Engineer: The target is a type 1 pilus tip component from Gammaproteobacteria: MTSNLIKNMLADWEQKSTNAKEQVSTSIVLNKADLIKVDALAESYQLPAADLLANLINTALREVEVQIPYVAGTRVIRTEEGDPIYEDIGRTPGYLAAKARLKSGS

The starting binder is a nanobody, numbered sequentially along its chain: QVQLVESGGSLVQPGGSLRLSCAASGRTFYILSMGWFRQAPGKEREFVAAILLPKPITNYADSAKGRFTLSRDNTKNTVYLQMNSLKPDDTAVYYCAADDDLTVSSSESDYDYWGQGTQVTVSS

Here is the predicted structure of the unmutated complex.
């Protein structure tokens, strides 16, 4: 997978930035081999392993959001430059609704 | 790292139309959402419309539905707000907003980047 998001994340790490925002602590179970990679990257880039891991997760989630397929339905919801734009009947609308509900239930 | 520049605000008569533009520059590859808010004198800023950049999903405030149309030109990192059937109540400073999360939320706290605003005045 060639992703501009990953390339740009690595550029941020060169500048000692992991783009932290509002954070909470949680526990996760990782494959031993993956944790070794995280720790090796943290040593190589001279960044705290926890910050680097959080940024990796954030970057992966952003890529997931981009890659969820648009699935054109039959209903036109607007026109762009004369071309009809169809309702998305894929998973994105449900994901956005769930994310909004979870943010308001916090 | 992201700059938003609005344009197109003007004085128009009731029933008229305007097209607002918002161009994003800088680290725009991070931006997944763009939208419009407005603030009339003495009032709180309110949501107008938002659109996702990678997907054709939009959200419109009730006051905008049927009269305003949000569209995008991803090759120019620009969104447009076509405003038709303008009323004096639409008079406001219109602000472009953007975020690096995939959102069409009506909450201004969900948008990290903001433009300077463009004045729209609807009067006879």
């Amino acid at each position: 997978m060639t992703s501009n998001l990953i390339k740009n994340m690595l550029a941020d790490w060169e500048q000692k930035s992991t783009n932290a925002k509002e954070q909470v602590s949680t526990s996760i179970v990782l494959n031993k081999a993956d944790l070794i990679k995280v720790d090796a990257l943290a040593e190589s880039y001279q960044l705290p392993a926890a910050d680097l891991l959080a940024n990796l997760i954030n970057t992966a989630l952003r890529e997931v959001e981009v890659q969820i397929p648009y699935v054109a339905g039959t209903r036109v919801i607007r026109t762009e430059e004369g071309d009809p734009i169809y309702e998305d009947i894929g998973r994105t609308p449900g994901y956005l609704a769930a994310k909004a509900r979870l943010k308001s239930g916090s | 790292q992201v700059q938003l520049v609005e344009s197109g605000g003007s004085l128009v008569q009731p029933g008229g139309s305007l097209r607002l533009s918002c161009a994003a520059s800088g680290r725009t590859f991070y931006i997944l959402s763009m939208g419009w808010f407005r603030q009339a004198p003495g009032k709180e800023r309110e949501f107008v419309a938002a659109i996702l950049l990678p997907k054709p999903i939009t959200n419109y405030a009730d006051s905008a539905k049927g009269r305003f149309t949000l569209s995008r030109d991803n090759t120019k990192n620009t969104v447009y707000l076509q405003m038709n059937s303008l009323k004096p109540d639409d008079t406001a400073v219109y602000y472009c907003a953007a975020d690096d999360d995939l959102t069409v939320s009506s909450s201004e706290s969900d948008y990290d980047y903001w433009g300077q605003g463009t004045q729209v005045t609807v009067s006879s």

How does it sit?

Analyst: All the structures and outcomes here are computed, not measured. The binder's CDR1 lies against target Leu5, Asn8, Asp12, Arg62 and Val66. CDR2 rests on target Tyr70, Ile85, Thr92, Pro93 and Leu96. CDR3 sets Leu102 against target Glu65 and Leu96, while its aspartates pair with target Lys21, Arg62, Lys99 and Lys103.

Engineer: Should p.Asp100Glu + p.Thr103Asp be considered a gain-of-binding variant?

Analyst: No, predicted binding is neutral. In CDR3, Glu100 keeps a backbone hydrogen bond to target Arg62 but loses the salt bridges to Lys21 and Arg62. Asp103 gains one with target Lys103, perhaps compensating. The starting design remains the baseline.

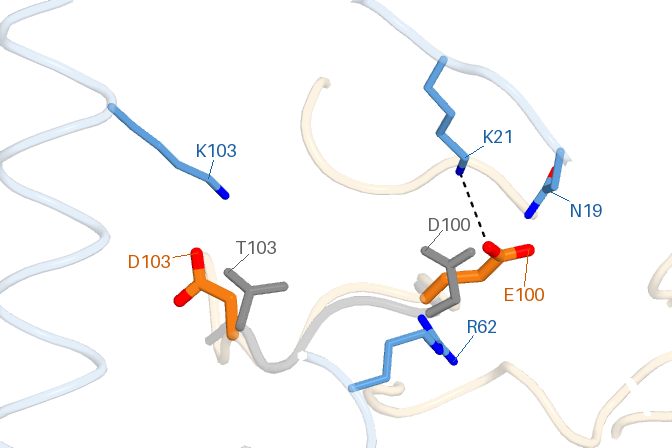
p.Asp100Glu + p.Thr103Asp near target Lys21, Arg62 and Lys103, with old side chains gray, new ones orange and target residues blue. Each close-up shows one of several predicted models, with close polar atoms joined by dashes; the description keeps to bonds found in a majority of the models.

Engineer: Is p.Thr103Asp alone expected to keep, gain or lose binding?

Analyst: Likely to keep it. Where threonine had no lasting contact, aspartate pairs with target Lys103. Binder Asp110 already serves that lysine, so another partner may add little. The baseline stands.

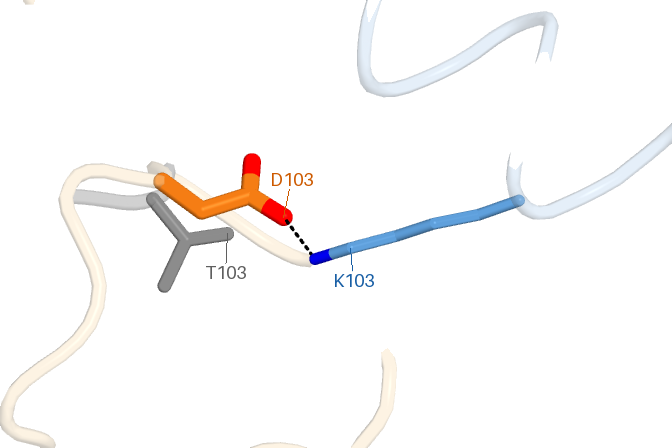
p.Thr103Asp beside target Lys103.

Engineer: If p.Ser109Gly went into the binder, would the complex be more or less stable?

Analyst: About equally stable in the prediction, so it is not adopted. Neither residue at this CDR3 position holds a contact with the target.

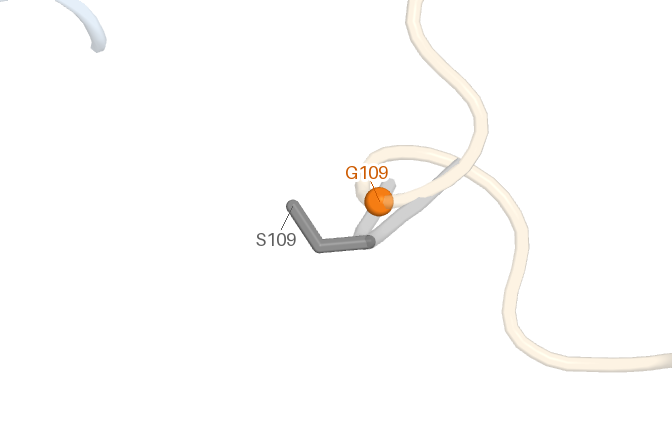
p.Ser109Gly, with no target residue near enough to draw.

Engineer: Does p.Asp101Gly + p.Asp112Tyr count as a gain of binding?

Analyst: No, computed binding is neutral, and the baseline stays. Gly101 gives up a salt bridge to target Lys99 but also removes an acid from beside target Glu65, effects that may cancel. Tyr112 lies against target Lys21 instead of pairing with its charge.

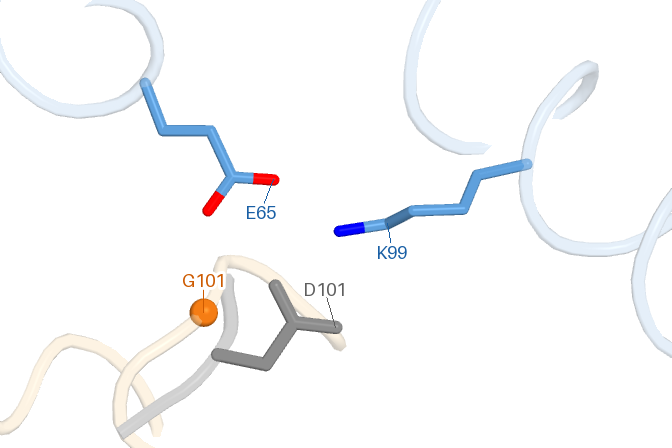
p.Asp101Gly near target Glu65 and Lys99.

Engineer: Would p.Ile51Val + p.Pro56Asp keep, gain or lose binding?

Analyst: Likely to lose a great deal, and it is dropped. In CDR2, Ile51 only grazes target Arg78 and Glu80, while Pro56 sits on target Tyr70 and Ile85. The variant has no reliable placement. A charge on that hydrophobic patch may be costly, but the replacements cannot be separated.

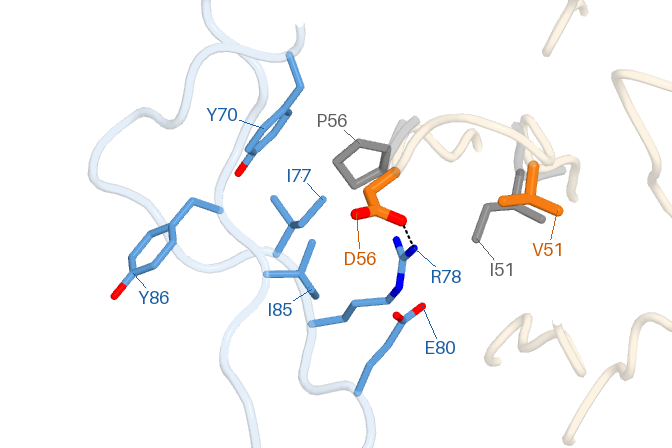
p.Ile51Val + p.Pro56Asp near target Tyr70, Arg78, Glu80 and Ile85.

Engineer: With p.Asp99Val + p.Asp101Glu, is the complex more or less stable?

Analyst: More stable, by prediction, and this becomes the baseline. Binder position 99 has no lasting contact either way. Glu101 bridges to both target Lys99 and Lys103, where aspartate reached only Lys99 and sat near Glu65. The extra reach plausibly helps, though Val99 may contribute by shaping CDR3.

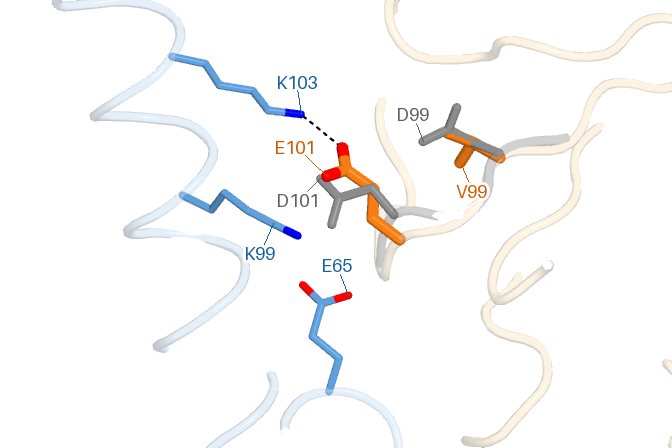
p.Asp99Val + p.Asp101Glu near target Glu65, Lys99 and Lys103.

Engineer: Should p.Asp100Leu + p.Glu101Arg be considered a gain-of-binding variant?

Analyst: No, it is predicted to lose binding heavily and is discarded. The two acids paired with target Lys21, Arg62, Lys99 and Lys103, and the variant finds no dependable pose. Removing both while bringing arginine toward the lysines probably spoils the charge match.

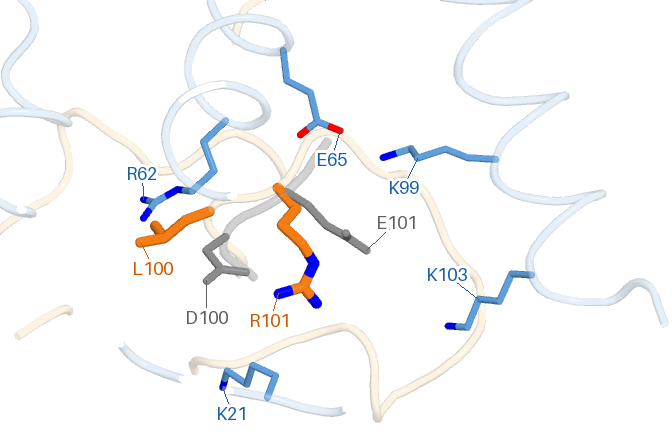
p.Asp100Leu + p.Glu101Arg near target Lys21, Arg62, Lys99 and Lys103.

Engineer: What is expected of p.Lys55Thr + p.Thr58His: binding kept, gained or lost?

Analyst: Likely kept, leaving the baseline unchanged. Lys55 hydrogen-bonded to the target backbone at Val66 and Ile68, whereas Thr55 bonds to Asp88 and touches Tyr70 and Thr92. His58 loses a faint contact with target Glu80. The binder shifts, apparently trading one set of contacts for a comparable one.

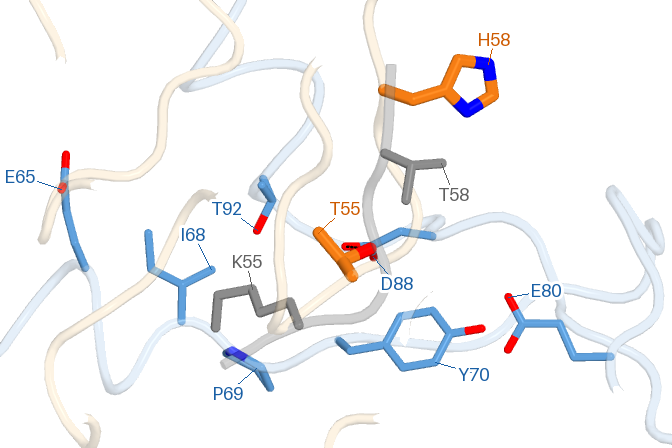
p.Lys55Thr + p.Thr58His near target Ile68, Tyr70, Glu80, Asp88 and Thr92.

Engineer: Would p.Asp100Lys + p.Asp110Met make the complex more or less stable?

Analyst: Less stable in the model, so it is set aside. Lys100 loses the salt bridges to target Lys21 and Arg62. Met110 touches target Lys103 but cannot pair with it, and binder Glu101 loses that lysine too. These basic residues seem to prefer acidic neighbors.

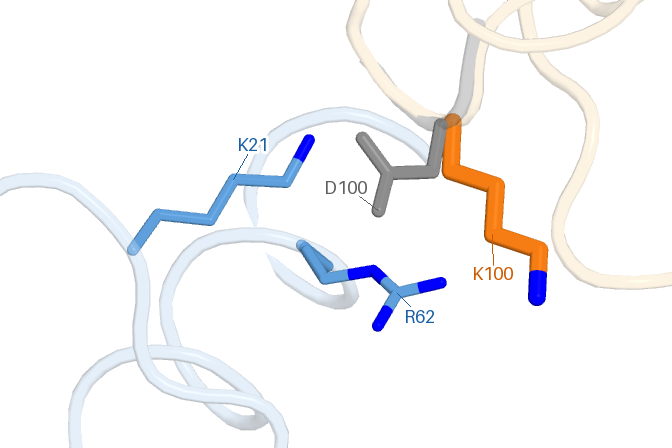
p.Asp100Lys near target Lys21 and Arg62.

Engineer: Is p.Ile57Leu + p.Thr58Tyr a gain-of-binding variant?

Analyst: No, modelled binding is neutral, and the baseline holds. Position 57 moves from target Asp88 and Thr92 to Pro93 and Leu96. Tyr58 leans on target Arg78 and hydrogen-bonds to Glu80, which threonine only brushed. The contacts do not explain why this brings no gain.

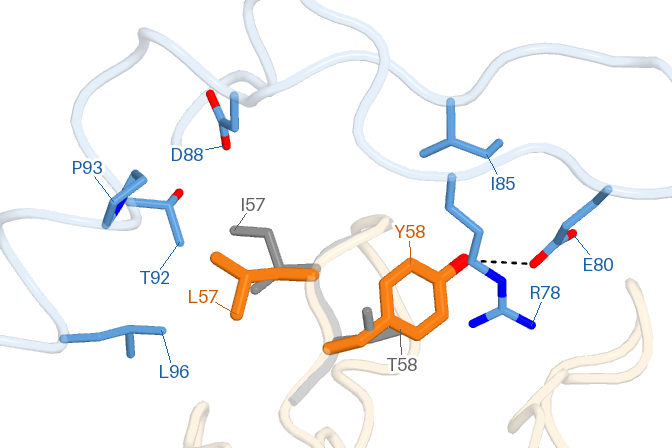
p.Ile57Leu + p.Thr58Tyr near target Arg78, Glu80, Pro93 and Leu96.

Engineer: Is p.Leu102Asn expected to keep, gain or lose binding?

Analyst: Likely to lose it severely, so leucine stays. Leu102 nestles against target Glu65 and makes backbone hydrogen bonds to Glu65 and Lys99. With asparagine, no convincing complex emerges. Leucine's nonpolar shape probably seats this stretch of CDR3.

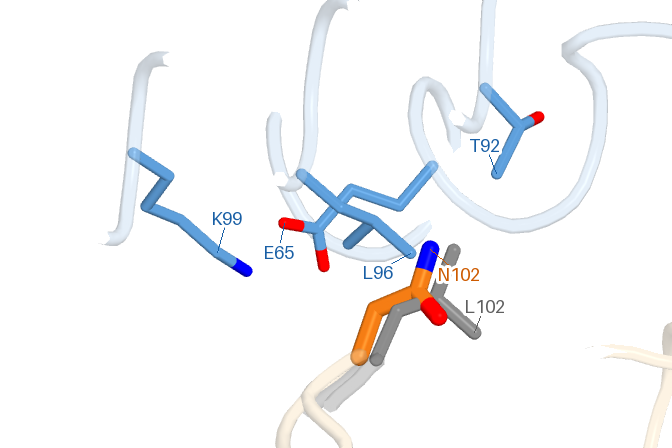
p.Leu102Asn amid target Glu65, Thr92, Leu96 and Lys99.

Engineer: If p.Phe29Trp + p.Leu52Met went in, would the complex be more or less stable?

Analyst: Much less stable, as computed, and neither is kept. Phe29 in CDR1 rests on target Asn4 and Leu5, while Leu52 in CDR2 skims Thr92 and Leu96. The variant's position is uncertain. Tryptophan may be too bulky, or methionine may disturb CDR2.

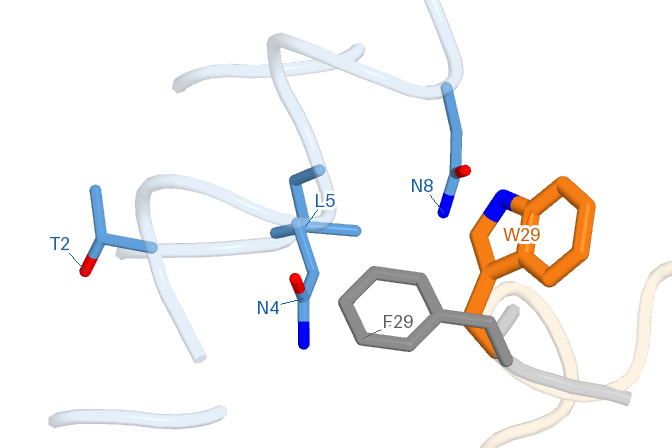
p.Phe29Trp near target Asn4, Leu5 and Asn8.

Engineer: Should p.Phe29Ile be considered a gain-of-binding variant?

Analyst: No, predicted binding is neutral. Isoleucine covers target Asn4 and Leu5 as phenylalanine did, suggesting that the ring is dispensable. The baseline retains Phe29.

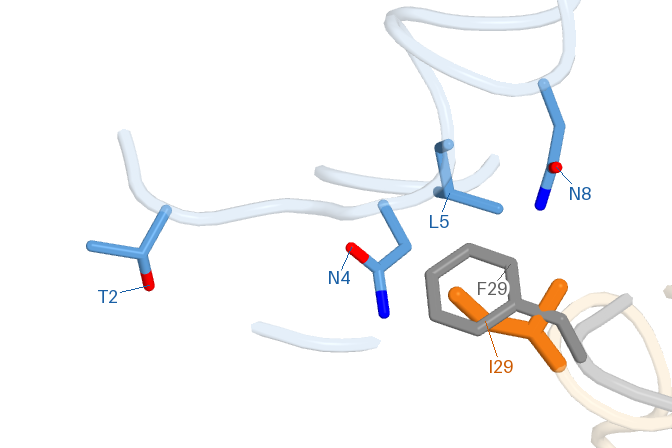
p.Phe29Ile near target Asn4, Leu5 and Asn8.

Engineer: Would p.Ile31Val + p.Pro54Lys keep, gain or lose binding?

Analyst: Likely to gain it, making this the baseline. Neither position holds a target contact, before or after. Nearby, binder Tyr30 gains hydrogen bonds to the backbone of target Asn4 and Leu5, while Phe29 leaves them and Arg27 loses target Asp12. The benefit may come indirectly, through the shapes of CDR1 and CDR2.

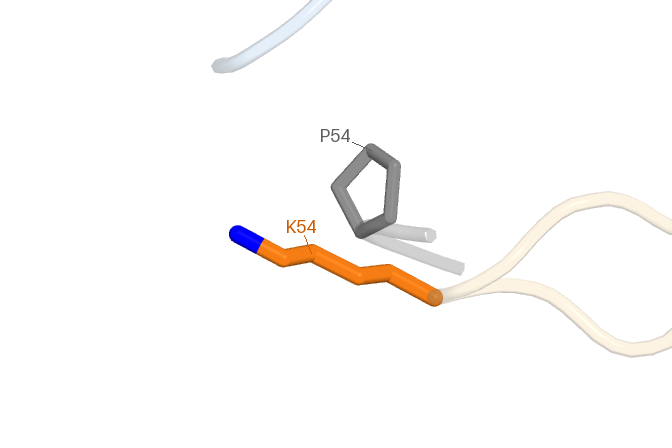
p.Pro54Lys, with no target residue within drawing range.

Engineer: Does p.Tyr30Thr + p.Leu102Tyr leave the complex more or less stable?

Analyst: Far less stable, the prediction says, so the baseline stands. Thr30 abandons target Asn4 and Leu5, making only a backbone hydrogen bond to Arg62. Tyr102 still bonds to target Glu65 and Lys99 but trades Tyr95 for Thr92 and Leu96. Binder Leu32 also comes off target Glu65 and Val66. Either ring change could be responsible.

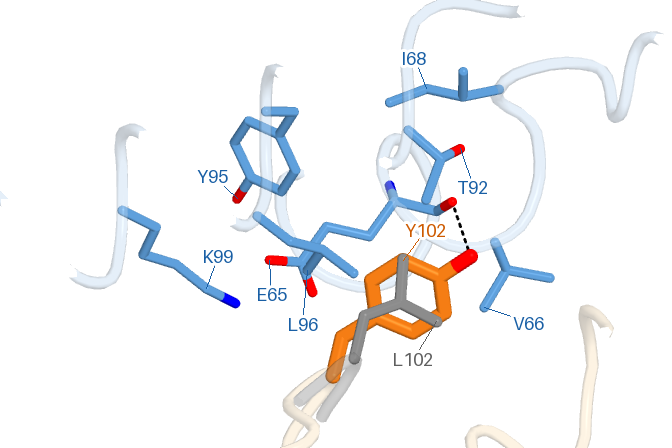
p.Leu102Tyr amid target Glu65, Thr92, Tyr95, Leu96 and Lys99.

Engineer: Does p.Phe29Pro + p.Leu52Tyr qualify as a gain of binding?

Analyst: No, it is expected to lose binding and is not retained. Phe29 lay on target Met1 and Val66, whereas proline just grazes Leu5 and Asn8. Tyr52 adds a hydrogen bond to the target's Glu65 backbone, but the binder shifts and its Tyr30 leaves target Asn4. Disturbed CDR1 packing may outweigh the new bond.

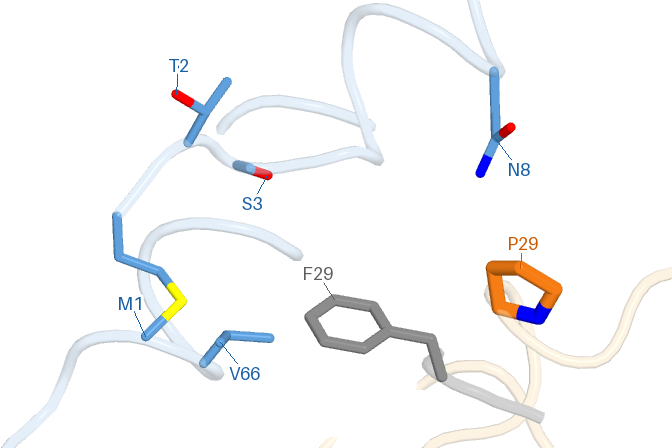
p.Phe29Pro near target Met1, Asn8 and Val66.

Engineer: Is p.Lys55Ser expected to keep, gain or lose binding?

Analyst: Likely to gain it, and it joins the baseline. Serine swaps lysine's hydrogen bonds to target Ile68 and Thr92 for one to Asp88. Binder Lys54 now bonds to the target's Val66 backbone, and framework Ser71 to target Glu81. The Thr55 variant also reached Asp88 without gaining, so the benefit may depend on serine's smaller size or on neighboring Lys54.

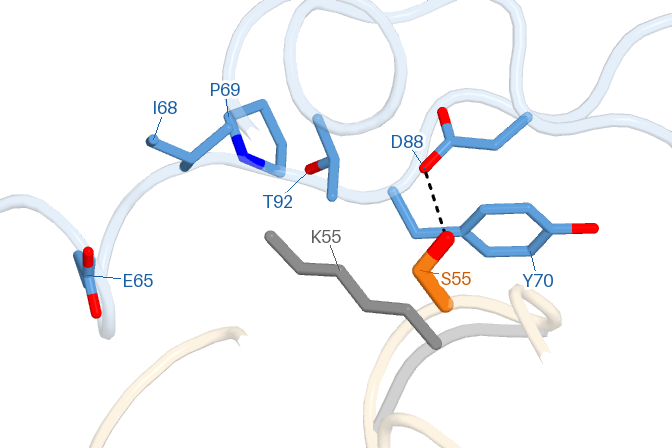
p.Lys55Ser near target Ile68, Asp88 and Thr92.

Engineer: Would p.Leu32Phe + p.Pro56Asp make the complex more or less stable?

Analyst: Less stable by prediction, and it is not adopted. Phe32 touches target Glu65 and Val66 as leucine did. Asp56 keeps target Ile77 and the backbone bond to Arg78, but leaves Tyr70 and Ile85 for acidic Glu87 and Asp88. Lost hydrophobic contact would fit both Asp56 variants, though neither isolates it.

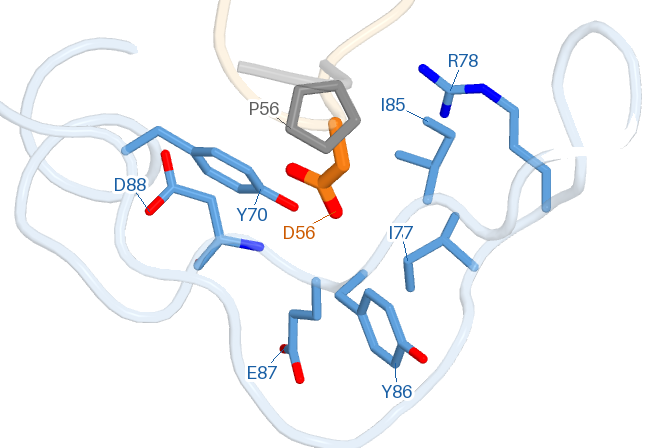
p.Pro56Asp near target Tyr70, Ile77, Ile85, Glu87 and Asp88.

Engineer: Which design comes out best?

Analyst: The one carrying p.Ile31Val + p.Pro54Lys + p.Lys55Ser + p.Asp99Val + p.Asp101Glu. It is predicted to bind far better than the start, with moderate confidence in its interface.

Its sequence is: QVQLVESGGSLVQPGGSLRLSCAASGRTFYVLSMGWFRQAPGKEREFVAAILLKSPITNYADSAKGRFTLSRDNTKNTVYLQMNSLKPDDTAVYYCAAVDELTVSSSESDYDYWGQGTQVTVSS

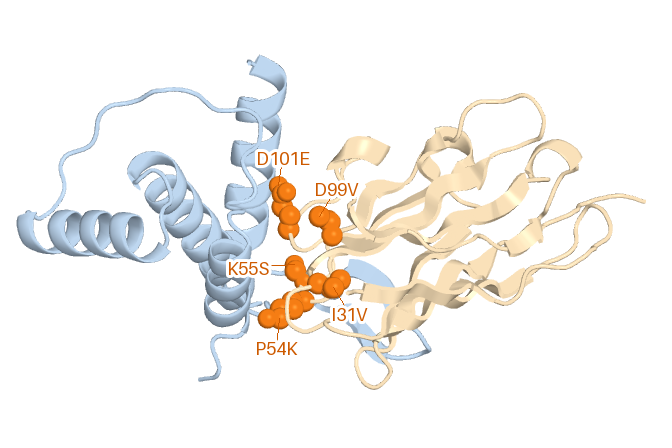
The whole final complex, with the target pale blue, the binder pale orange and changed side chains as orange spheres.

Engineer: What does this target want from a binder?

Analyst: The predictions favor acids at binder positions 100, 101 and 110, facing target Arg62, Lys99 and Lys103, with leucine at 102 against Glu65 and Tyr95. In CDR2 they favor a small serine at 55 for target Asp88, beside Lys54, then proline at 56 on Tyr70, Ile77 and Ile85, and isoleucine or leucine at 57. In CDR1 they favor Tyr30 and Leu32 over target Leu5, Glu65 and Val66.

The clearest thing to avoid is asparagine at binder position 102. On evidence from paired replacements only, the predictions also discourage positive charge at 100 or 101, aspartate at 56, tryptophan or proline at 29, and giving up Tyr30.